The starting design is a 78-residue minibinder that lays its first helix and three strands against a Burkholderiales protein containing a regulator of ribonuclease activity B domain.

Target sequence: MITRQDMVELFADMKQNAPWDSDKPLLWGYFFSDQDKAKLERAAPLLQARGYQVVGVFDSKPDSETPALWWLHVEKVEEHTVETLDVRNQEFYKFAEEQQIETYDGMDVGPAPK

Starting design: MDNILLIRRRLSERLGRGIGLREDEEEERLTILYRDPDGVVYAASINLAEEDKDPDDEEDVEEIVDLLEAKIEERKRR

This is the structural model for those sequences.
């Protein structure tokens, strides 16, 4: 489970190592995964209604080495602090529980598109 | 920082954003989803026990990043 302290350390890492400014709007991505595609397809419009862009629902393309898994990827251009990102992670853990989605897998971040 | 988050950060530096990373602690497995700039989706996984890697070991973190990147590059070639 992603903690507030993990977010403190993430922001420190970004300030030292990223070429972009963590204090500005950035493109944040959020990921959920489940073995059942339908759960993710039902969740996608709910997140869209909350203001996220749905990037898609993707198949892991399972083989002998890769397990069967589906992913929901949503994203939003926004500012975060340690506090707001920690709140967002807790909201998404609750959202996954409410939708019976197996996991909220955290977030990534990159520069906002221009 | 949780070393899974660090692994994701390092992968993003190498591949770009659009990386999903899921840890299965019971199976000791990491599964990655990568969507490249053209919208093509790749997935790969590693078993940490088979690779004899510990994500809590800083030296292993860099090797785990190398392994996952190599798996993605291999999938691009098919």
């Amino acid at each position: 489970m992603i903690t507030r302290q993990d977010m403190v350390e993430l922001f420190a890492d970004m300030k030292q190592n990223a070429p972009w400014d963590s204090d500005k709007p950035l493109l944040w991505g959020y990921f959920f995964s489940d073995q059942d595609k339908a759960k993710l397809e039902r969740a996608a419009p709910l997140l869209q209604a909350r203001g996220y862009q749905v990037v898609g629902v993707f198949d892991s393309k399972p083989d002998s080495e890769t397990p069967a898994l589906w992913w929901l990827h949503v994203e939003k251009v926004e500012e975060h602090t340690v506090e707001t990102l920690d709140v967002r992670n807790q909201e998404f853990y609750k959202f996954a529980e409410e939708q019976q989605i197996e996991t909220y897998d955290g977030m990534d971040v990159g520069p906002a598109p221009k | 920082m949780d070393n899974i988050l660090l692994i994701r950060r390092r992968l993003s530096e190498r591949l770009g954003r659009g990386i999903g990373l899921r840890e299965d602690e019971e199976e000791e497995r990491l599964t990655i989803l990568y969507r490249d700039p053209d919208g093509v989706v790749y997935a790969a996984s590693i078993n940490l026990a088979e690779e004899d890697k510990d994500p809590d070991d800083e030296e292993d973190v860099e090797e785990i990043v190398d392994l996952l990147e190599a798996k993605i590059e291999e999938r691009k070639r098919r």

The binder's first helix lies beside the target's Asp6, Leu10 and Asp13, and the following loop reaches target Asp108. Its strands cover target Phe58 and Trp71, while its second helix faces target Asp63 and Glu65. All structures and binding effects here come from computation, not laboratory measurement.

## Positions 8 and 43

What would you expect R8Q and A43S to do to binding? The prediction is that they strengthen it.

Binder Arg8 hydrogen-bonds to the backbone of target Asp105, whereas Gln8 bonds to that of Met107. Ser43 rests against target Ser60 as alanine did, and binder Val41 gains a backbone hydrogen bond to target Lys61. Neither change can take sole credit, and both carry forward.

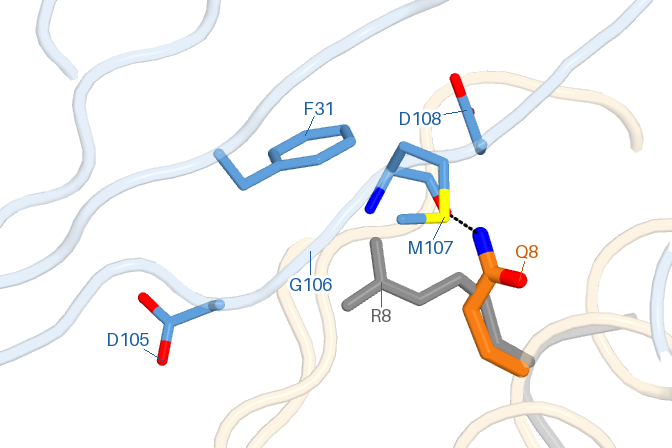
R8Q near target Asp105 and Met107, with the old side chain gray, the new one orange and target residues blue. The close-ups each come from a single predicted structure, whose polar contacts are dashed; the description keeps to bonds found in a majority of the models.

## Positions 9, 10 and 35

Is the candidate with R9V, R10L and R35K a stronger or weaker binder than the best design so far? Weaker, as modelled.

Both helix arginines lose salt bridges to target Asp13, which hydrophobic side chains cannot replace. Lys35 keeps the old contacts, but binder Ile19 loses its backbone hydrogen bond to target Asp108.

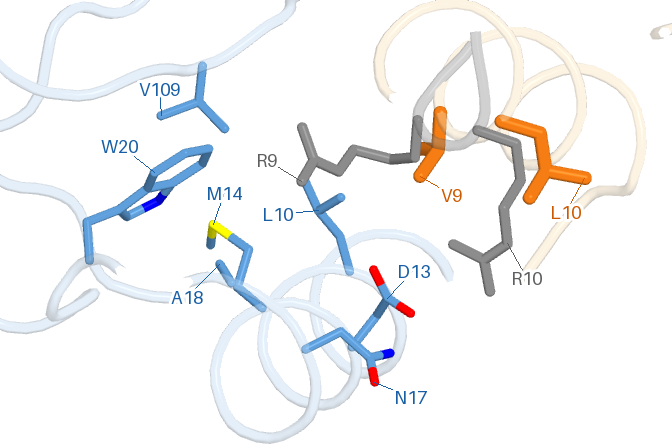
R9V and R10L near target Leu10 and Asp13.

## Positions 17 and 21

If the binder carried R17V and L21Y, would it bind more strongly? No, predicted binding weakens sharply.

Binder Arg17 lies against target Leu27 and pairs with Glu75 and Asp108. Valine, short and nonpolar, reaches only Gly110, a plausible cause of the decline. Tyr21 adds a hydrogen bond to the backbone of target Asp105, but may also contribute to the loss.

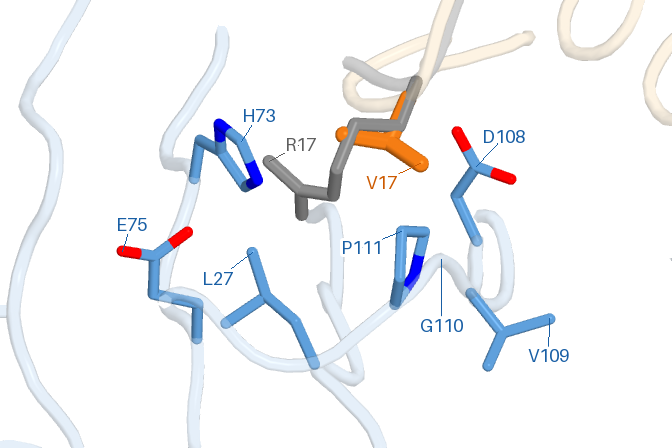
R17V near target Leu27, Glu75, Asp108 and Gly110.

## Positions 21 and 29

True or false: L21M with R29S weakens binding. True, and the computed loss is large.

Met21, like leucine, only grazes target Trp71 and Asp105. Ser29 gives up arginine's contact with target Pro67 and its hydrogen bond to the Glu65 backbone, perhaps for lack of reach. The bond from binder Val41 to target Lys61 also disappears.

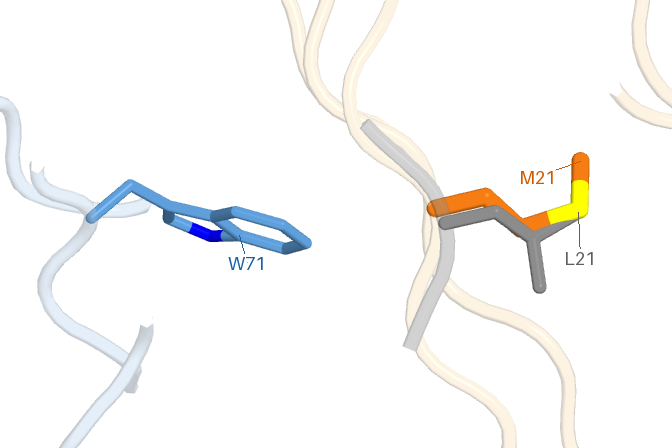
L21M beside target Trp71.

## Positions 33 and 35

Would L33H with R35I be a gain or a loss for binding? Neither, in the prediction.

His33 touches the same target aromatics as leucine: Phe31, Phe58 and Trp71. Ile35 keeps target Phe58 but loses Val55, suggesting that arginine's charge is dispensable here. The best design so far stays unchanged.

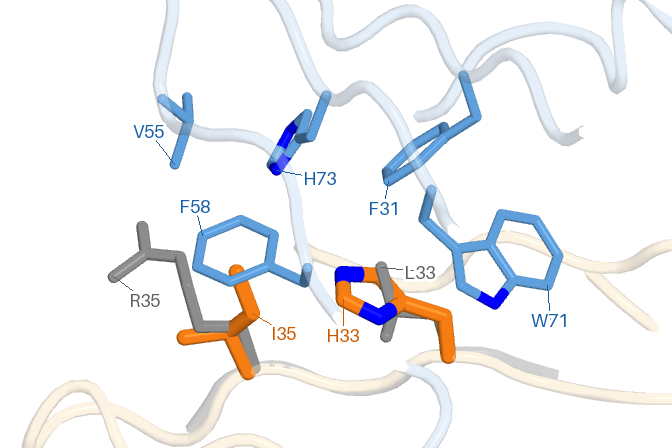
L33H and R35I near target Phe31, Val55, Phe58 and Trp71.

## Positions 10, 21 and 33

What might R10V, L21Y and L33W do to binding? They are predicted to weaken it greatly.

Val10 loses the salt bridge to target Asp13, and Tyr21 bonds to the Asp105 backbone. Trp33 leaves target Phe31 and Phe58 for Ser33 and Leu69. Its bulk may disturb the fit, since binder Arg22 loses target Trp71 and binder Ile19 loses its bond to target Asp108.

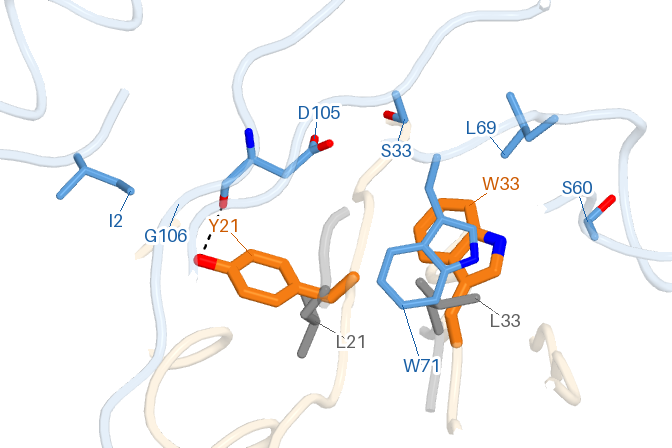
L33W and L21Y near target Ser33, Leu69, Trp71 and Asp105.

## Positions 35 and 71

Do R35K and K71D give a stronger or weaker binder than the best design so far? A much weaker one, by computation.

Lys35 keeps target Phe58 but loses Val55, as isoleucine did without evident cost. Suspicion therefore falls on binder Asp71, which trades a salt bridge to target Glu65 for a charge that could repel it. Binder Arg75 loses its links to target Glu65 and Thr66 as well.

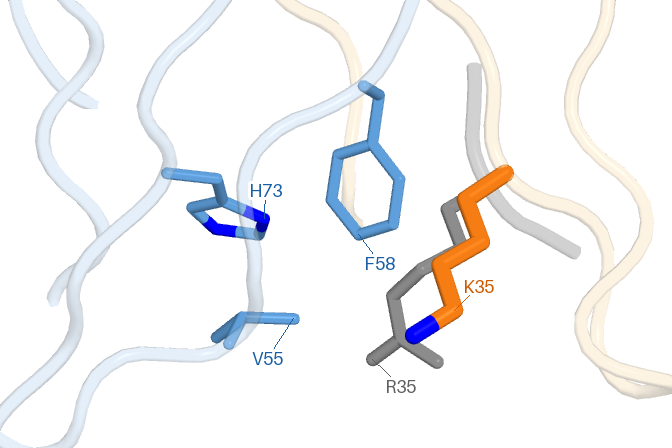
R35K near target Val55 and Phe58.

## Positions 5 and 10

With L5P and R10M, would binding get stronger? No, it is expected to stay about the same.

Pro5 touches target Ile2 and Met7 in place of leucine's Asp6. Met10 drops the salt bridge to target Asp13, while binder Leu6 gains contact there. That bridge thus appears replaceable. Neither change is kept.

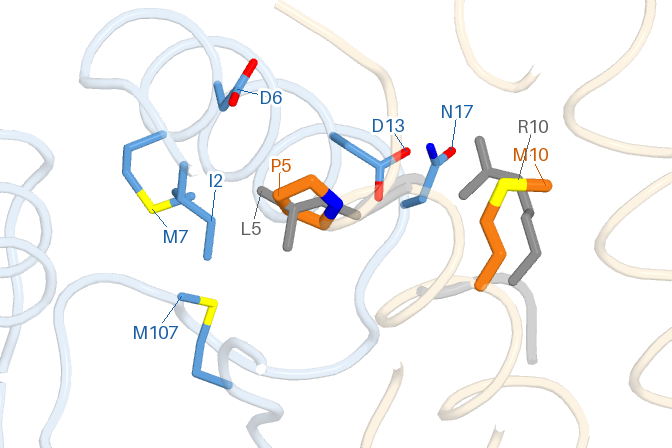
L5P and R10M near target Ile2, Asp6, Met7 and Asp13.

## Positions 1, 8 and 45

True or false: M1Q, Q8L and S45A weaken binding. False, predicted binding strengthens.

Leu8 exchanges a hydrogen bond to the target's Met107 backbone for contact with Asp108. Gln1 finds no lasting partner, and Ala45 only brushes target Thr66, where serine rested. Binder Thr31 gains contact with target Pro67, while binder Arg29 loses its hydrogen bond. These shifts do not clearly explain the gain, but all three changes carry forward.

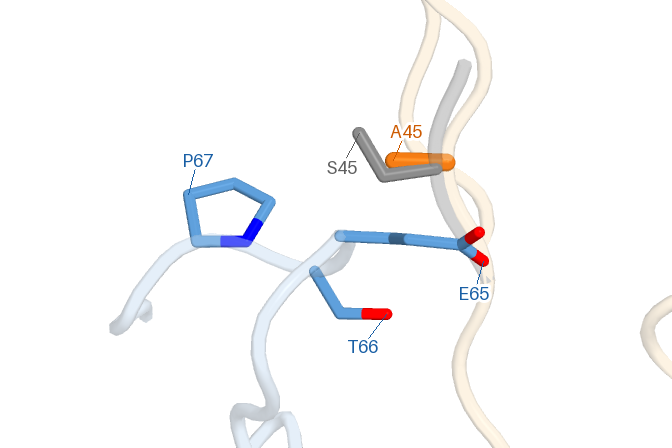
S45A near target Glu65, Thr66 and Pro67.

## Positions 13 and 22

Would E13W with R22Q be a gain or a loss? A large predicted loss.

Trp13 removes a negative charge beside target Asp13 and spreads over Met14, Asn17 and Trp20. Gln22, however, loses arginine's salt bridge to target Glu102, its hydrogen bond to Thr103 and its contact with Leu69. Those losses may outweigh the added surface, though tryptophan could itself fit poorly.

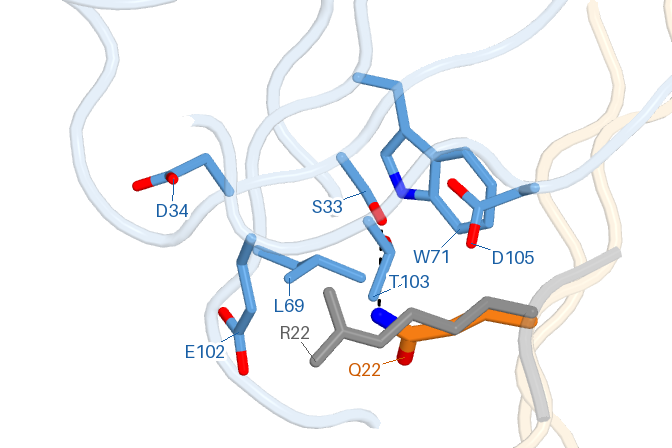
R22Q near target Ser33, Leu69, Glu102 and Thr103.

## Positions 17 and 19

What would you expect from R17Y and I19V? Stronger binding, according to the prediction.

Tyr17 gives up arginine's salt bridges but lies against target Leu27, Gly29, His73 and Asp108 through Gly110, hydrogen-bonding to His73, Glu75 and the Gly29 backbone. A broad ring with a polar tip seems to suit this mixed surface, though it is not tested alone. Val19 preserves the backbone bond to target Asp108, and binder Arg9 switches its salt bridge from target Asp13 to Asp108. Both changes are kept.

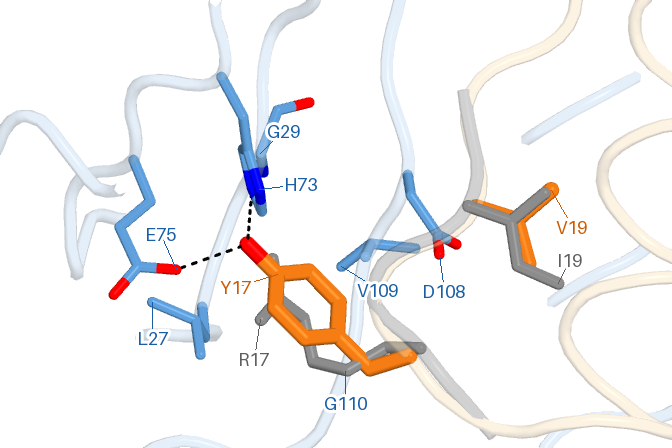
R17Y and I19V near target Leu27, Gly29, His73, Glu75 and Asp108.

## Positions 63, 69 and 75

Is the candidate with E63D, E69A and R75K stronger or weaker than the best design so far? Neither, its modelled binding is about level.

Binder positions 63 and 69 make no sustained target contact before or after. Lys75 loses target Glu65 but still pairs with Asp63 and hydrogen-bonds to Thr66, so either positive side chain seems adequate. The changes are set aside.

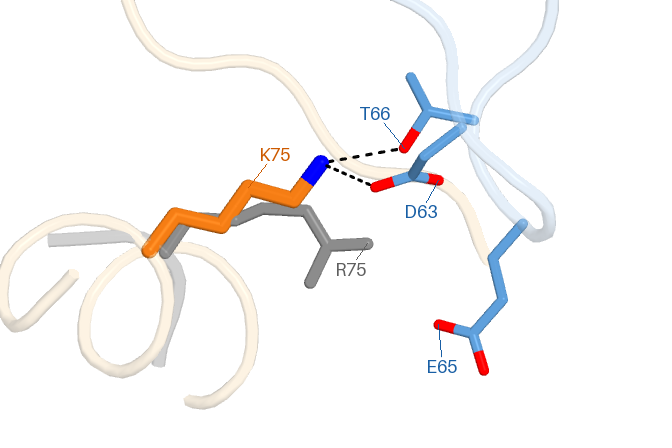
R75K near target Asp63, Glu65 and Thr66.

## Positions 17 and 33

Would Y17P and L33Y make binding stronger? No, the prediction is far weaker, with no reliable placement of the binder.

The new contacts are therefore unknown. Proline cannot supply Tyr17's side-chain hydrogen bonds and restricts the binder's loop, while Tyr33 might crowd the target aromatics that leucine touches.

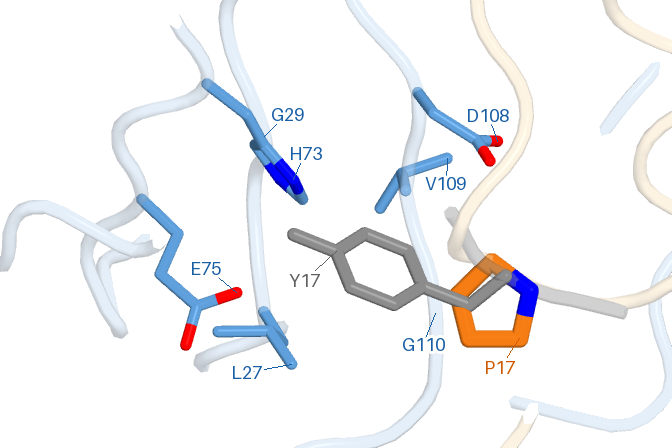
Y17P, laid onto the earlier design's pose, near target Leu27, His73 and Glu75.

## Positions 35 and 41

True or false: R35Q with V41I weakens binding. False, computed binding hardly moves.

Both new side chains still touch target Phe58. Gln35 loses target Val55, and Ile41 lacks valine's backbone bond to Lys61, so neither contact looks essential. The best design so far stands.

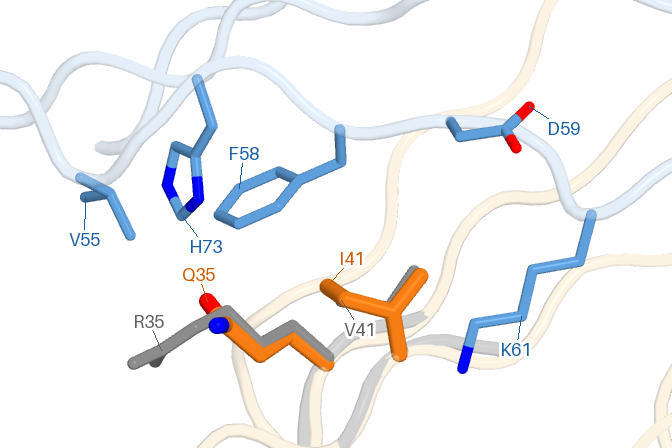
V41I and R35Q near target Val55, Phe58 and Lys61.

## Positions 6, 22 and 43

Would L6F, R22M and S43H be a gain or a loss? A steep predicted loss, and the binder's position becomes uncertain.

Met22 cannot reproduce arginine's salt bridge to target Glu102 or its hydrogen bond to Ser33. His43 adds bulk where serine meets target Ser60, and Phe6 enlarges a residue that only skims target Asp13. Any of these could contribute.

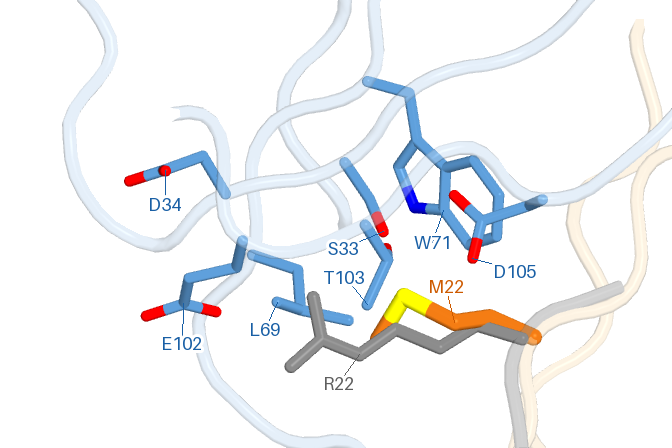
R22M, laid onto the earlier design's pose, near target Ser33, Trp71 and Glu102.

## Positions 31, 33 and 43

What do you expect T31R, L33M and S43L to do? Predicted binding falls heavily, with no dependable arrangement of the complex.

Binder Thr31 sits against target Pro67, Leu69 and Trp71, Leu33 against the aromatics, and Ser43 against Ser60. Longer side chains may overfill this face, but without trustworthy contacts that remains an inference.

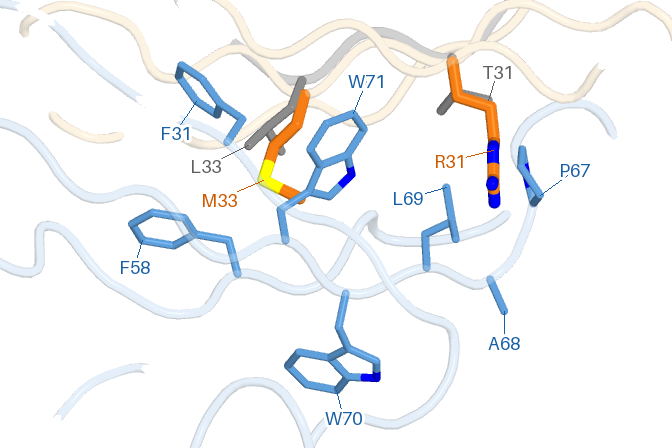
T31R and L33M, laid onto the earlier design's pose, near target Phe58, Pro67 and Trp71.

## What this target wants

The best design overall carries M1Q, R8L, R17Y, I19V, A43S and S45A. Its modelled interface is confident, and its predicted binding is far stronger than the start's.

Final design: QDNILLILRRLSERLGYGVGLREDEEEERLTILYRDPDGVVYSAAINLAEEDKDPDDEEDVEEIVDLLEAKIEERKRR

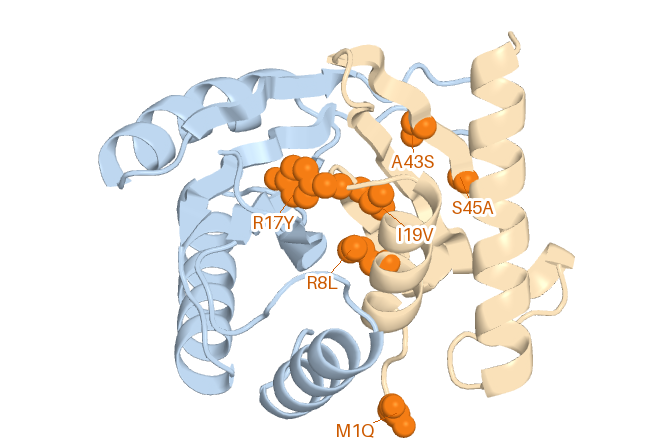
The final complex, target pale blue and binder pale orange, with side chains that differ from the start as orange spheres.

The predictions favor tyrosine at binder position 17, reaching target His73 and Glu75, with the backbones of binder Gly18 and Val19 bonded to target Asp108 and binder Leu8 beside target Met107. They favor arginine at binder position 22 for target Glu102, and positive side chains at 71 and 75 facing target Asp63 and Glu65.

On the binder's strands, they favor compact residues at 31 and 43, a medium-sized one at 33 against target Phe31, Phe58 and Trp71, and retaining Leu21 and Arg29. Position 35 appears more forgiving.

They argue against valine or proline at binder position 17, an uncharged residue at 22, an acid at 71, and extra bulk at 31, 33 or 43. Because every candidate combines changes, each single-position preference remains an inference.